The target is a bacterial GDP-mannose pyrophosphatase. Its binding site spans a helix, a long loop and a neighbouring patch of strands and shorter loops.

Target sequence: MGAVVPRVEPKMIEPWPEISRRTLLTTPVFTLGERLRCHPTSGAAHPFYVLETGSWVNIIPITEAGEVVFVRQYRHGTGQVHLEIPGGLVDAGEEPEKAAVRELLEETGYAGEVAYLGEVHSNPAILNNTTYSYVVRNARRVAVPELDATEEIEVVTHPLTAVPDLIRTRVITHALVICAFHHLGLLAG

Starting minibinder sequence: MRIEDLTPEEAVQAMNLKLNRMRREAKRAAQRLYPGDPEKQAAYRAEKEVKVQALQAKYEAKLRELQ

Computed backbone of the complex, before any changes:
């Protein structure tokens, strides 16, 4: 069999037109939706599934002494305690930066000089949201965190310089936390 | 951090942060559970507000007990 070079078709990947959508399940925290979509070439209808949730923020708080303020908390998805950075959901009508400042204060009592780092799609195969990352420089504790926060969240600090090793040795395994430190420019050699 | 470890001013601040988070979560859940239905959203939030008020009363009673 000789090598036949196929005719090169246009290489643009096209969006699949949506025929319809419906809700399969709603919980307080997400909606499972079905999208019926047409294959762009064949026209055939195919179902695809999306978890609809709100957008997320996370925050790298860095103290004047060069310490990162982390949180440890139990995550029901993995059934494990994870080392993470503060974060949470963006409320309807709330700007992501304000959500970041609010979440940092509520979880740790810290505040400082906020700046945008970047954003990613959390998992575009099945999630329809964005995670926005912020750094808060000169972070310091300015208030107590919300009541009973220390029953669910442990505040822990590590030097910023230690973070690449925490990732390399899998002390940090949360993908969106790693992305935030990449946005900060810490992980690209 | 537990309420008994705080000054009275810190305890009120920490309590209000928690209660306000509970209210935000209720609003978010209501919008998701009952999209386009403001009457059902309000009923859901009112039901959750009963729990918020009960928790507030519990914290305030504990604060009075601690002085």
């Amino acid at each position: 069999m000789g090598a036949v070079v196929p005719r090169v078709e246009p290489k643009m990947i096209e969006p699949w037109p949506e025929i319809s959508r419906r809700t399969l399940l709603t919980t307080p925290v997400f909606t499972l939706g079905e999208r019926l979509r047409c294959h762009p070439t064949s026209g055939a209808a195919h179902p695809f599934y999306v978890l609809e949730t709100g957008s997320w923020v996370n925050i790298i708080p860095i103290t004047e002494a060069g310490e990162v303020v982390f949180v440890r908390q139990y995550r029901h998805g993995t059934g494990q305690v994870h080392l993470e950075i503060p974060g949470g959901l963006v409320d309807a009508g709330e700007e992501p930066e304000k959500a970041a400042v609010r979440e940092l204060l509520e979880e740790t009592g810290y505040a400082g000089e906020v700046a945008y780092l970047g954003e990613v799609h959390s998992n575009p195969a099945i999630l329809n949201n964005t995670t926005y990352s912020y750094v808060v420089r000169n972070a310091r504790r300015v208030a107590v965190p919300e009541l009973d926060a220390t029953e669910e969240i442990e505040v822990v600090t590590h030097p910023l310089t230690a973070v690449p090793d925490l990732i390399r040795t899998r002390v940090i395994t949360h993908a969106l936390v790693i992305c935030a430190f990449h946005h900060l420019g810490l992980l690209a050699g | 951090m537990r309420i008994e470890d705080l000054t009275p001013e810190e305890a009120v601040q920490a309590m209000n942060l928690k209660l306000n988070r509970m209210r935000r979560e209720a609003k978010r859940a209501a919008q998701r559970l009952y999209p386009g239905d403001p009457e059902k959203q309000a009923a859901y939030r009112a039901e959750k507000e009963v729990k918020v008020q009960a928790l507030q009363a519990k914290y305030e009673a504990k604060l009075r007990e601690l002085q």

Every structure and outcome here is computed by modelling the interface, and none is measured. Each mutant is made from, and compared with, the best binder so far, called the working design. The binder has 67 residues, so higher residue numbers always belong to the target.

Binder Arg21, in the first helix, forms salt bridges with target Glu103, Glu106 and Glu146. Would you expect p.Arg21Tyr to bind more tightly or more loosely than the starting design?

Prediction: Far more loosely. The mutant cannot be placed reliably on the target, probably because a neutral ring cannot replace a positive charge amid clustered glutamates.

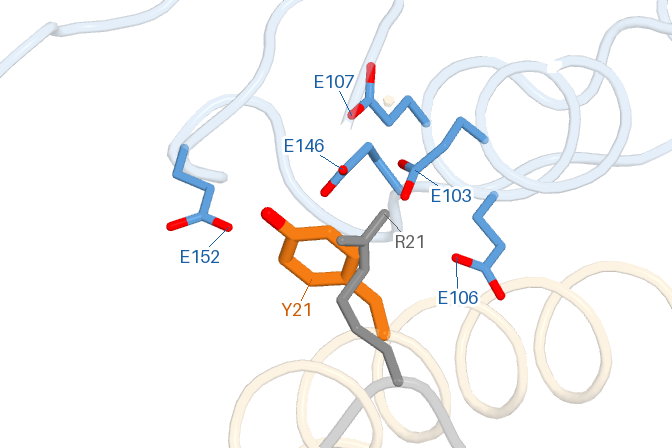
Close-up of p.Arg21Tyr, with the old side chain gray, the new one orange, and target Glu103, Glu106, Glu107, Glu146 and Glu152 blue. Only one of the repeated predictions is pictured each time, with dashes for its possible hydrogen bonds; the description keeps to bonds found in a majority of the models.

Binder Met1 rests against target Val144 and Thr150, while Lys18 touches Leu147 and pairs with Asp148. Does p.Met1Val/p.Lys18Arg favour or disfavour binding?

Prediction: It favours binding, and both substitutions are kept. Val1 lies against Pro145 and retains a backbone hydrogen bond to Thr150. Arg18 touches Glu146 and pairs with Glu152, while binder Arg21 gains a salt bridge to Glu107. Arginine's reach may suit this acidic loop, though neither substitution can be credited alone.

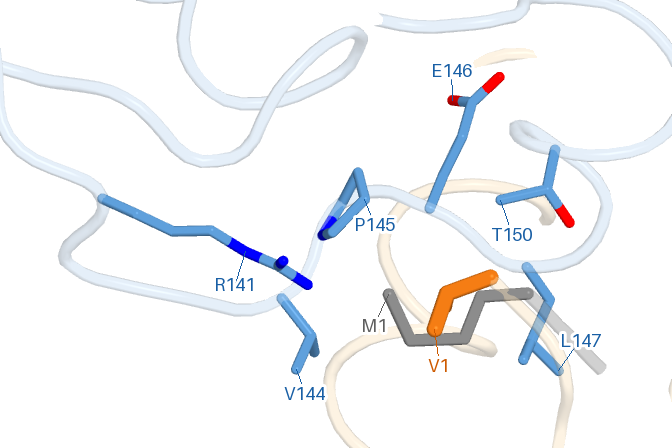
The p.Met1Val substitution beside target Val144, Pro145 and Thr150.

Binder Leu17, in the first helix, touches target Glu146. What is the binding outcome of p.Leu17Phe?

Prediction: An improvement, which is carried forward. Phe17 contacts Leu105 and Glu106 in the target's helix and Ala143, Pro145 and Glu146 in its loop. The larger ring seems to fill the space between them. Binder Gln13 also gains a hydrogen bond to the Val144 backbone.

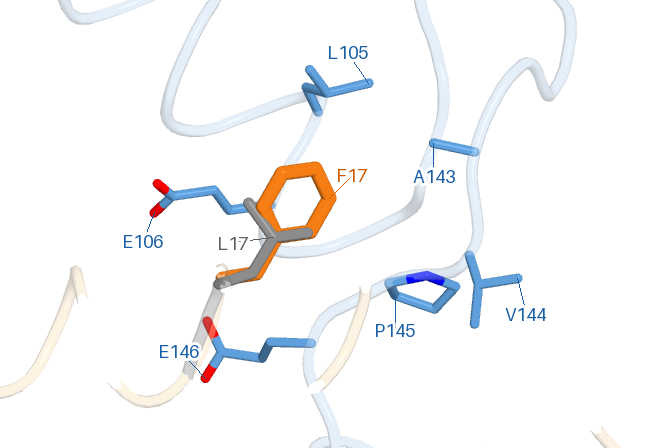
The p.Leu17Phe substitution among target Leu105, Glu106, Ala143, Pro145 and Glu146.

Binder Tyr59, in the second helix, touches target Leu147 and hydrogen-bonds to Asp148, whereas binder Pro35 and Lys51 make no lasting target contact. Is binding enhanced by p.Pro35Lys/p.Lys51Glu/p.Tyr59Trp?

Prediction: Yes, enhanced, and this mutant becomes the working design. Trp59 covers Leu147 and Ala149, and binder Val1 and Arg18 gain hydrogen bonds to the same loop. Lys35 and Glu51 stay off the interface. Broader aromatic packing is a plausible reason, but the effects are not separated.

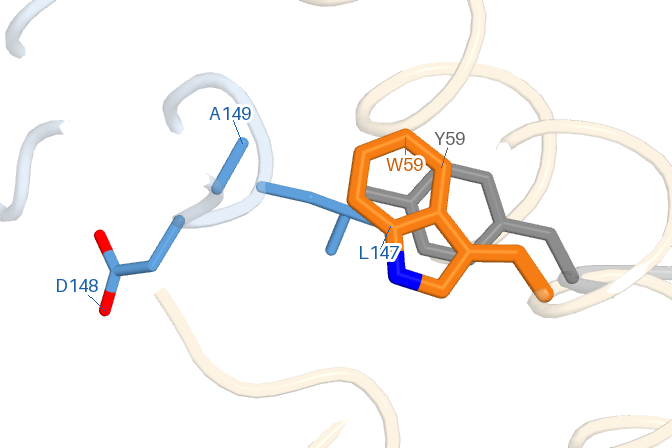
The p.Tyr59Trp substitution beside target Leu147, Asp148 and Ala149.

Binder Glu10 touches target Val144, binder Ala29 touches target Pro28, and binder Leu55 grazes Ala149. Should p.Glu10Val/p.Ala29Ile/p.Leu55Phe bind more tightly or more loosely than the working design?

Prediction: Much more loosely. Val10 and Ile29 keep the same partners and Phe55 reaches Leu147, but binder Val1 loses its Leu147 contact and hydrogen bonds to Glu146 and Asp148. Added bulk may displace the binder's N-terminus, although no single substitution can be blamed.

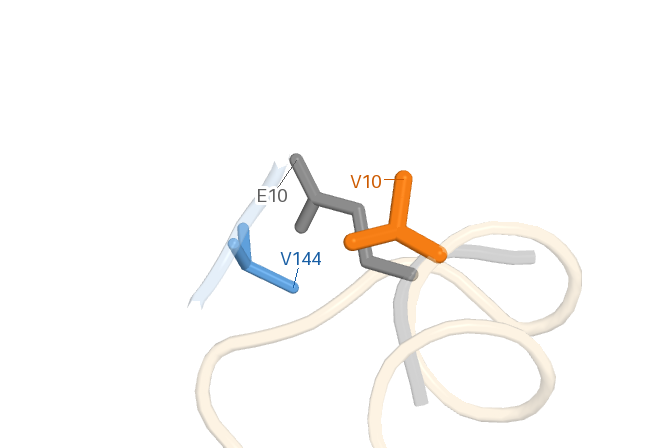
The p.Glu10Val substitution beside target Val144.

Binder Ala14 sits against target Glu146 and Leu147, sharing a main-chain hydrogen bond with the latter. Does p.Ala14Ile favour or disfavour binding?

Prediction: It strongly disfavours binding, and no dependable bound arrangement emerges. The backbones approach so closely here that a branched side chain probably has no room.

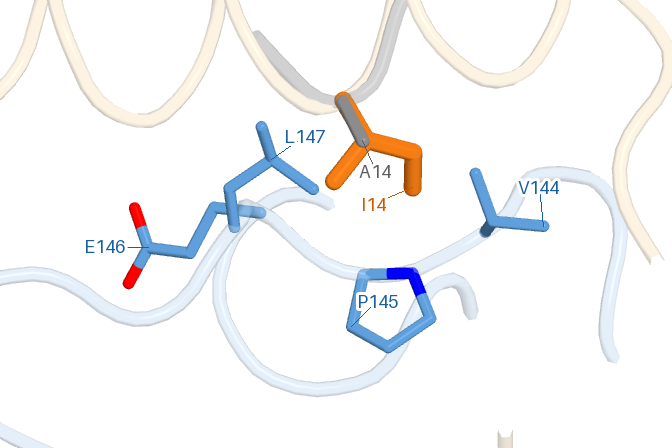
The p.Ala14Ile substitution overlaid on the working design's pose, with target Val144 to Leu147.

Binder Arg18 now pairs with target Glu146 and hydrogen-bonds to the backbones of Leu147 and Glu151, while binder Ala29 touches target Pro28. What is the binding outcome of p.Arg18Asn/p.Ala29Val?

Prediction: A large reduction. Asn18 only brushes the loop, presumably because it lacks arginine's length and charge. Binder Val29 still meets target Pro28, but binder Leu33 loses that contact, so either substitution may contribute.

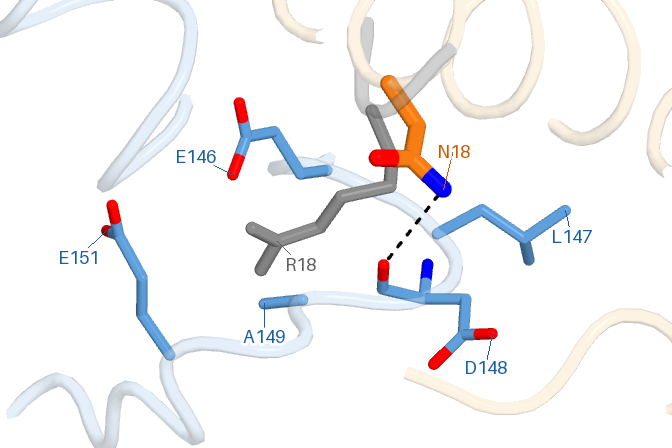
The p.Arg18Asn substitution near target Glu146, Leu147, Ala149 and Glu151.

Binder Leu6, in the N-terminal loop, leans on target Val144. Is binding enhanced by p.Leu6Val?

Prediction: No, it is essentially unaltered, so Leu6 stays. Val6 also reaches Val144, suggesting that either aliphatic side chain is enough for this contact.

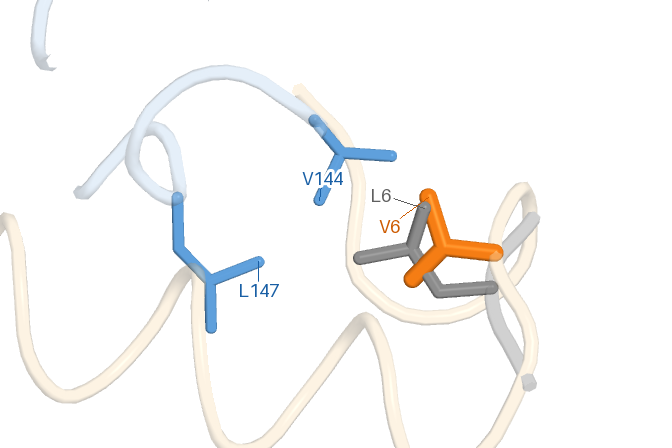
The p.Leu6Val substitution with target Val144 and Leu147.

Binder Ala14 lies in the first helix, close against target Glu146 and Leu147. Would p.Ala14Pro bind more tightly or more loosely than the working design?

Prediction: More loosely. Pro14 keeps alanine's contacts and adds Val144, but binder Glu10 loses Val144 and Arg18 loses its hydrogen bond to Glu151. Proline may be compact enough to fit while still straining the helix.

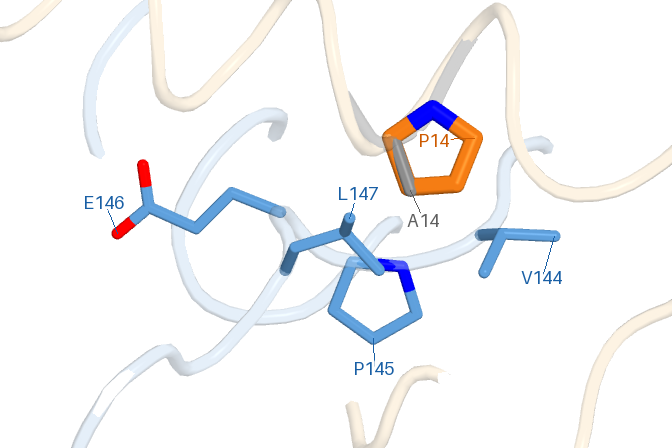
The p.Ala14Pro substitution beside target Val144 to Leu147.

Binder Arg24, further along that helix, lies against the like-charged target Arg102 and forms a salt bridge with Glu106. Does p.Arg24Asp favour or disfavour binding?

Prediction: It strongly disfavours binding. Asp24 loses the salt bridge and sits near the negative Asp91 without pairing with Arg102. The surrounding acids apparently matter more than the one nearby arginine.

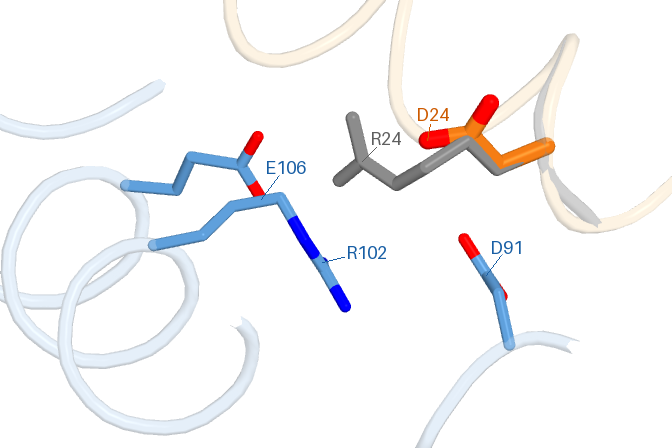
The p.Arg24Asp substitution among target Asp91, Arg102 and Glu106.

Binder Arg24 has both an opposite charge, target Glu106, and a like charge, Arg102, beside it. What is the binding outcome of the uncharged replacement p.Arg24Gln?

Prediction: A large reduction. Gln24 only skims Asp91, and binder Phe17 loses its Ala143 contact. Since a neutral residue also fares badly, losing the positive charge seems costly even without added repulsion.

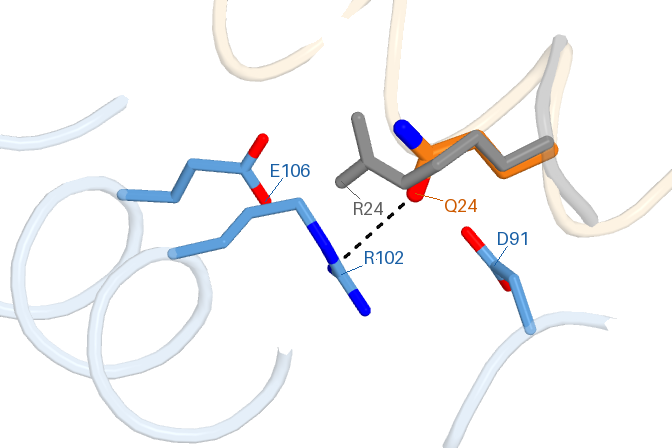
The p.Arg24Gln substitution among target Asp91, Arg102 and Glu106.

In the working design, binder Arg21 pairs with target Glu103, Glu106, Glu107 and Glu146. Is binding enhanced by p.Arg21Gln?

Prediction: No, it is greatly diminished. Gln21 makes only glancing contact with Glu106 and Glu146. An amide can donate hydrogen bonds, but probably cannot offset so much negative charge.

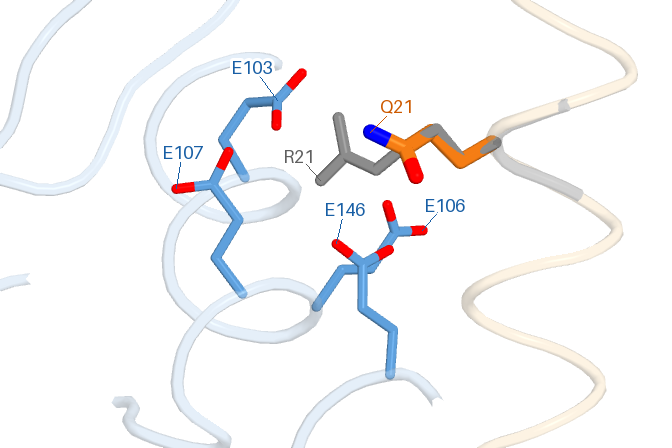
The p.Arg21Gln substitution among target Glu103, Glu106, Glu107 and Glu146.

Binder Ala11 grazes target Leu147, Arg24 pairs with Glu106, and binder Leu33 rests on target Thr26, Thr27 and Pro28. Should p.Ala11Ile/p.Arg24Gln/p.Leu33Thr bind more tightly or more loosely?

Prediction: Far more loosely, with no trustworthy placement on the target. Because p.Arg24Gln alone is already very damaging, it may explain much of the loss, and the other two substitutions cannot be judged.

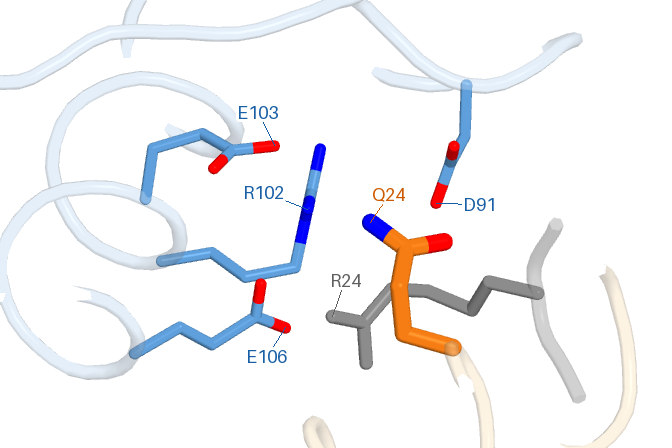
The p.Arg24Gln substitution with target Asp91, Arg102, Glu103 and Glu106.

Binder Val1 touches target Pro145 and Leu147 and hydrogen-bonds through its backbone to Glu146 and Asp148, while Arg21 occupies the glutamate cluster. Does p.Val1Leu/p.Arg21His favour or disfavour binding?

Prediction: It heavily disfavours binding. Leu1 keeps the packing but not the hydrogen bonds, and His21 offers only a hydrogen bond to Glu146. Histidine is shorter and mostly neutral, so the lost salt bridges are a likely cause, though Leu1 may share the blame.

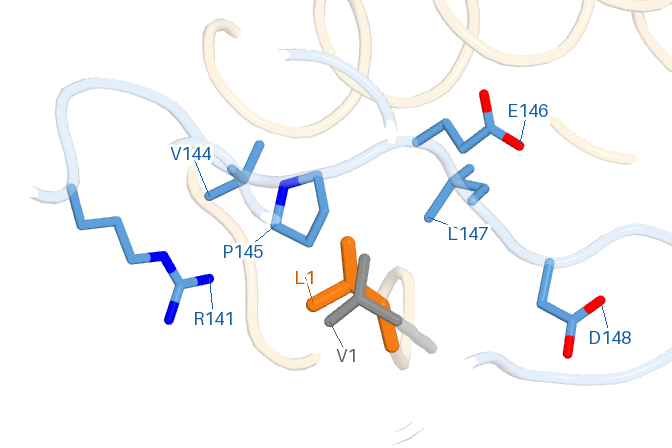
The p.Val1Leu substitution beside target Pro145 to Asp148.

Binder Arg2, near the N-terminus, makes only marginal contact with target Leu147 and Asp148. What is the binding outcome of p.Arg2His?

Prediction: No meaningful shift, and Arg2 is retained. His2 is equally peripheral, which suggests that this side chain contributes little.

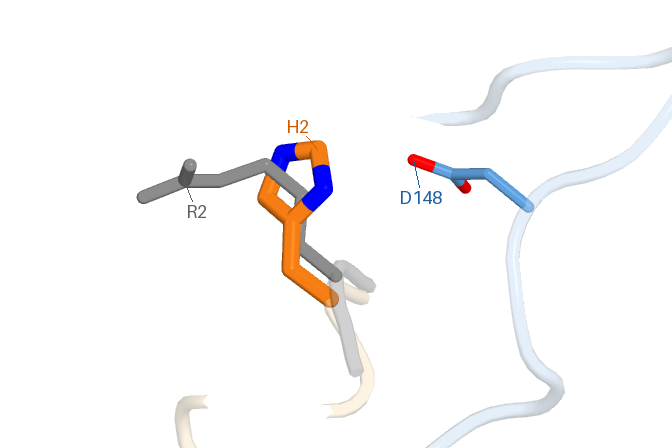
The p.Arg2His substitution near target Asp148.

Binder Ile3 and Ala14 both lie against target Leu147, and Ala14 also meets Glu146. Is binding enhanced by p.Ile3Ala/p.Ala14Leu?

Prediction: No, it is sharply diminished, and the bound geometry becomes uncertain. Leucine probably crowds position 14, as isoleucine appears to, while shortening Ile3 may remove useful packing.

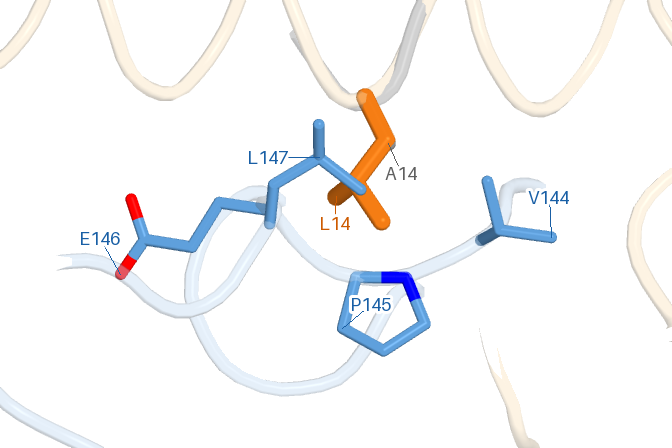
The p.Ala14Leu substitution overlaid on the working design's pose, with target Val144 to Leu147.

Binder Arg21 engages the target's glutamate cluster, Arg24 pairs with Glu106, and binder Leu33 covers target Thr26 to Pro28. Would p.Arg21Lys/p.Arg24Ala/p.Leu33Phe bind more tightly or more loosely?

Prediction: Much more loosely, without a reliable complex to inspect. Alanine removes the charge at position 24, which may be reason enough. Lysine keeps a charge at 21 but lacks arginine's broad hydrogen-bonding group, and whether it would serve on its own remains open.

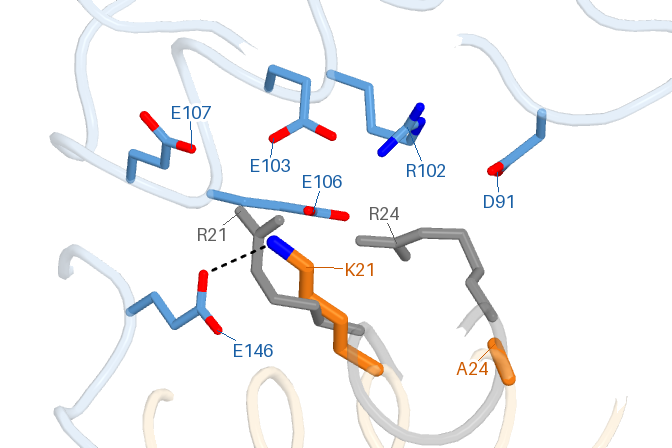
The p.Arg21Lys/p.Arg24Ala substitutions with target Asp91, Arg102, Glu103, Glu106, Glu107 and Glu146.

Binder Val1 runs along target Pro145 to Asp148, Glu4 has no persistent target partner, and Ala14 nestles against Glu146 and Leu147. Does p.Val1Phe/p.Glu4Lys/p.Ala14Gly favour or disfavour binding?

Prediction: It disfavours binding. Phe1 touches Arg141 and Pro145, its backbone now bonding to Thr150, and Lys4 remains free. Gly14 keeps the hydrogen bond to Leu147 but loses alanine's packing. The missing methyl group and the shifted N-terminus could each contribute.

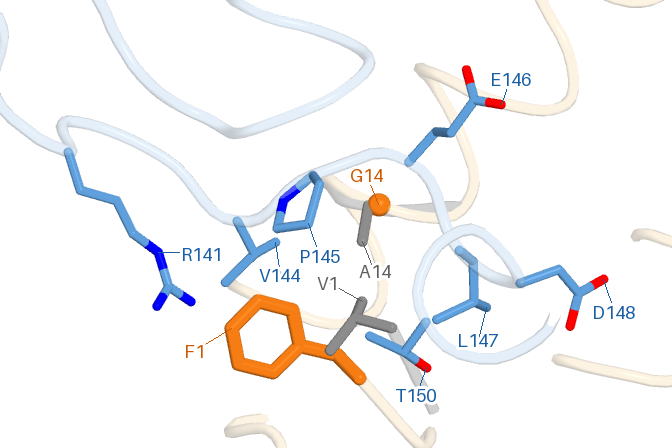
The p.Val1Phe/p.Ala14Gly substitutions with target Arg141, Val144 to Asp148, and Thr150.

The best design overall carries p.Met1Val/p.Leu17Phe/p.Lys18Arg/p.Pro35Lys/p.Lys51Glu/p.Tyr59Trp. Its interface is modelled with confidence, and it is predicted to bind far better than the starting design.

Final sequence: VRIEDLTPEEAVQAMNFRLNRMRREAKRAAQRLYKGDPEKQAAYRAEKEVEVQALQAKWEAKLRELQ

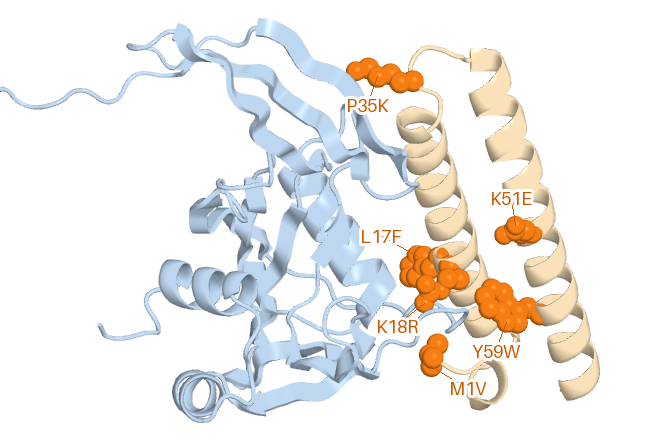
The final complex, with the target pale blue, the binder pale orange, and side chains that differ from the start as orange spheres.

The predictions favour a binder helix that presents positive charge to the target's acidic surface. Binder Arg21 sits among Glu103, Glu106, Glu107 and Glu146, and Arg24 pairs with Glu106. Beside them, the aromatic Phe17 spans the target's helix and loop, while the small Ala14 appears to let the backbones meet at Leu147. Binder Val1, Arg18 and Trp59 add packing or hydrogen bonds along that loop, although their support comes only from combined substitutions. Binder Arg28, Ala29, Arg32 and Leu33 cover the far end of the site, with their individual importance unresolved.

Binder positions 2 and 6 tolerate the replacements tried. The predictions argue against neutral residues at 21 or 24, an acid at 24, and bulk or proline at 14. More tentatively, they discourage shortening Arg18 or disturbing the backbone hydrogen bonds at the binder's N-terminus.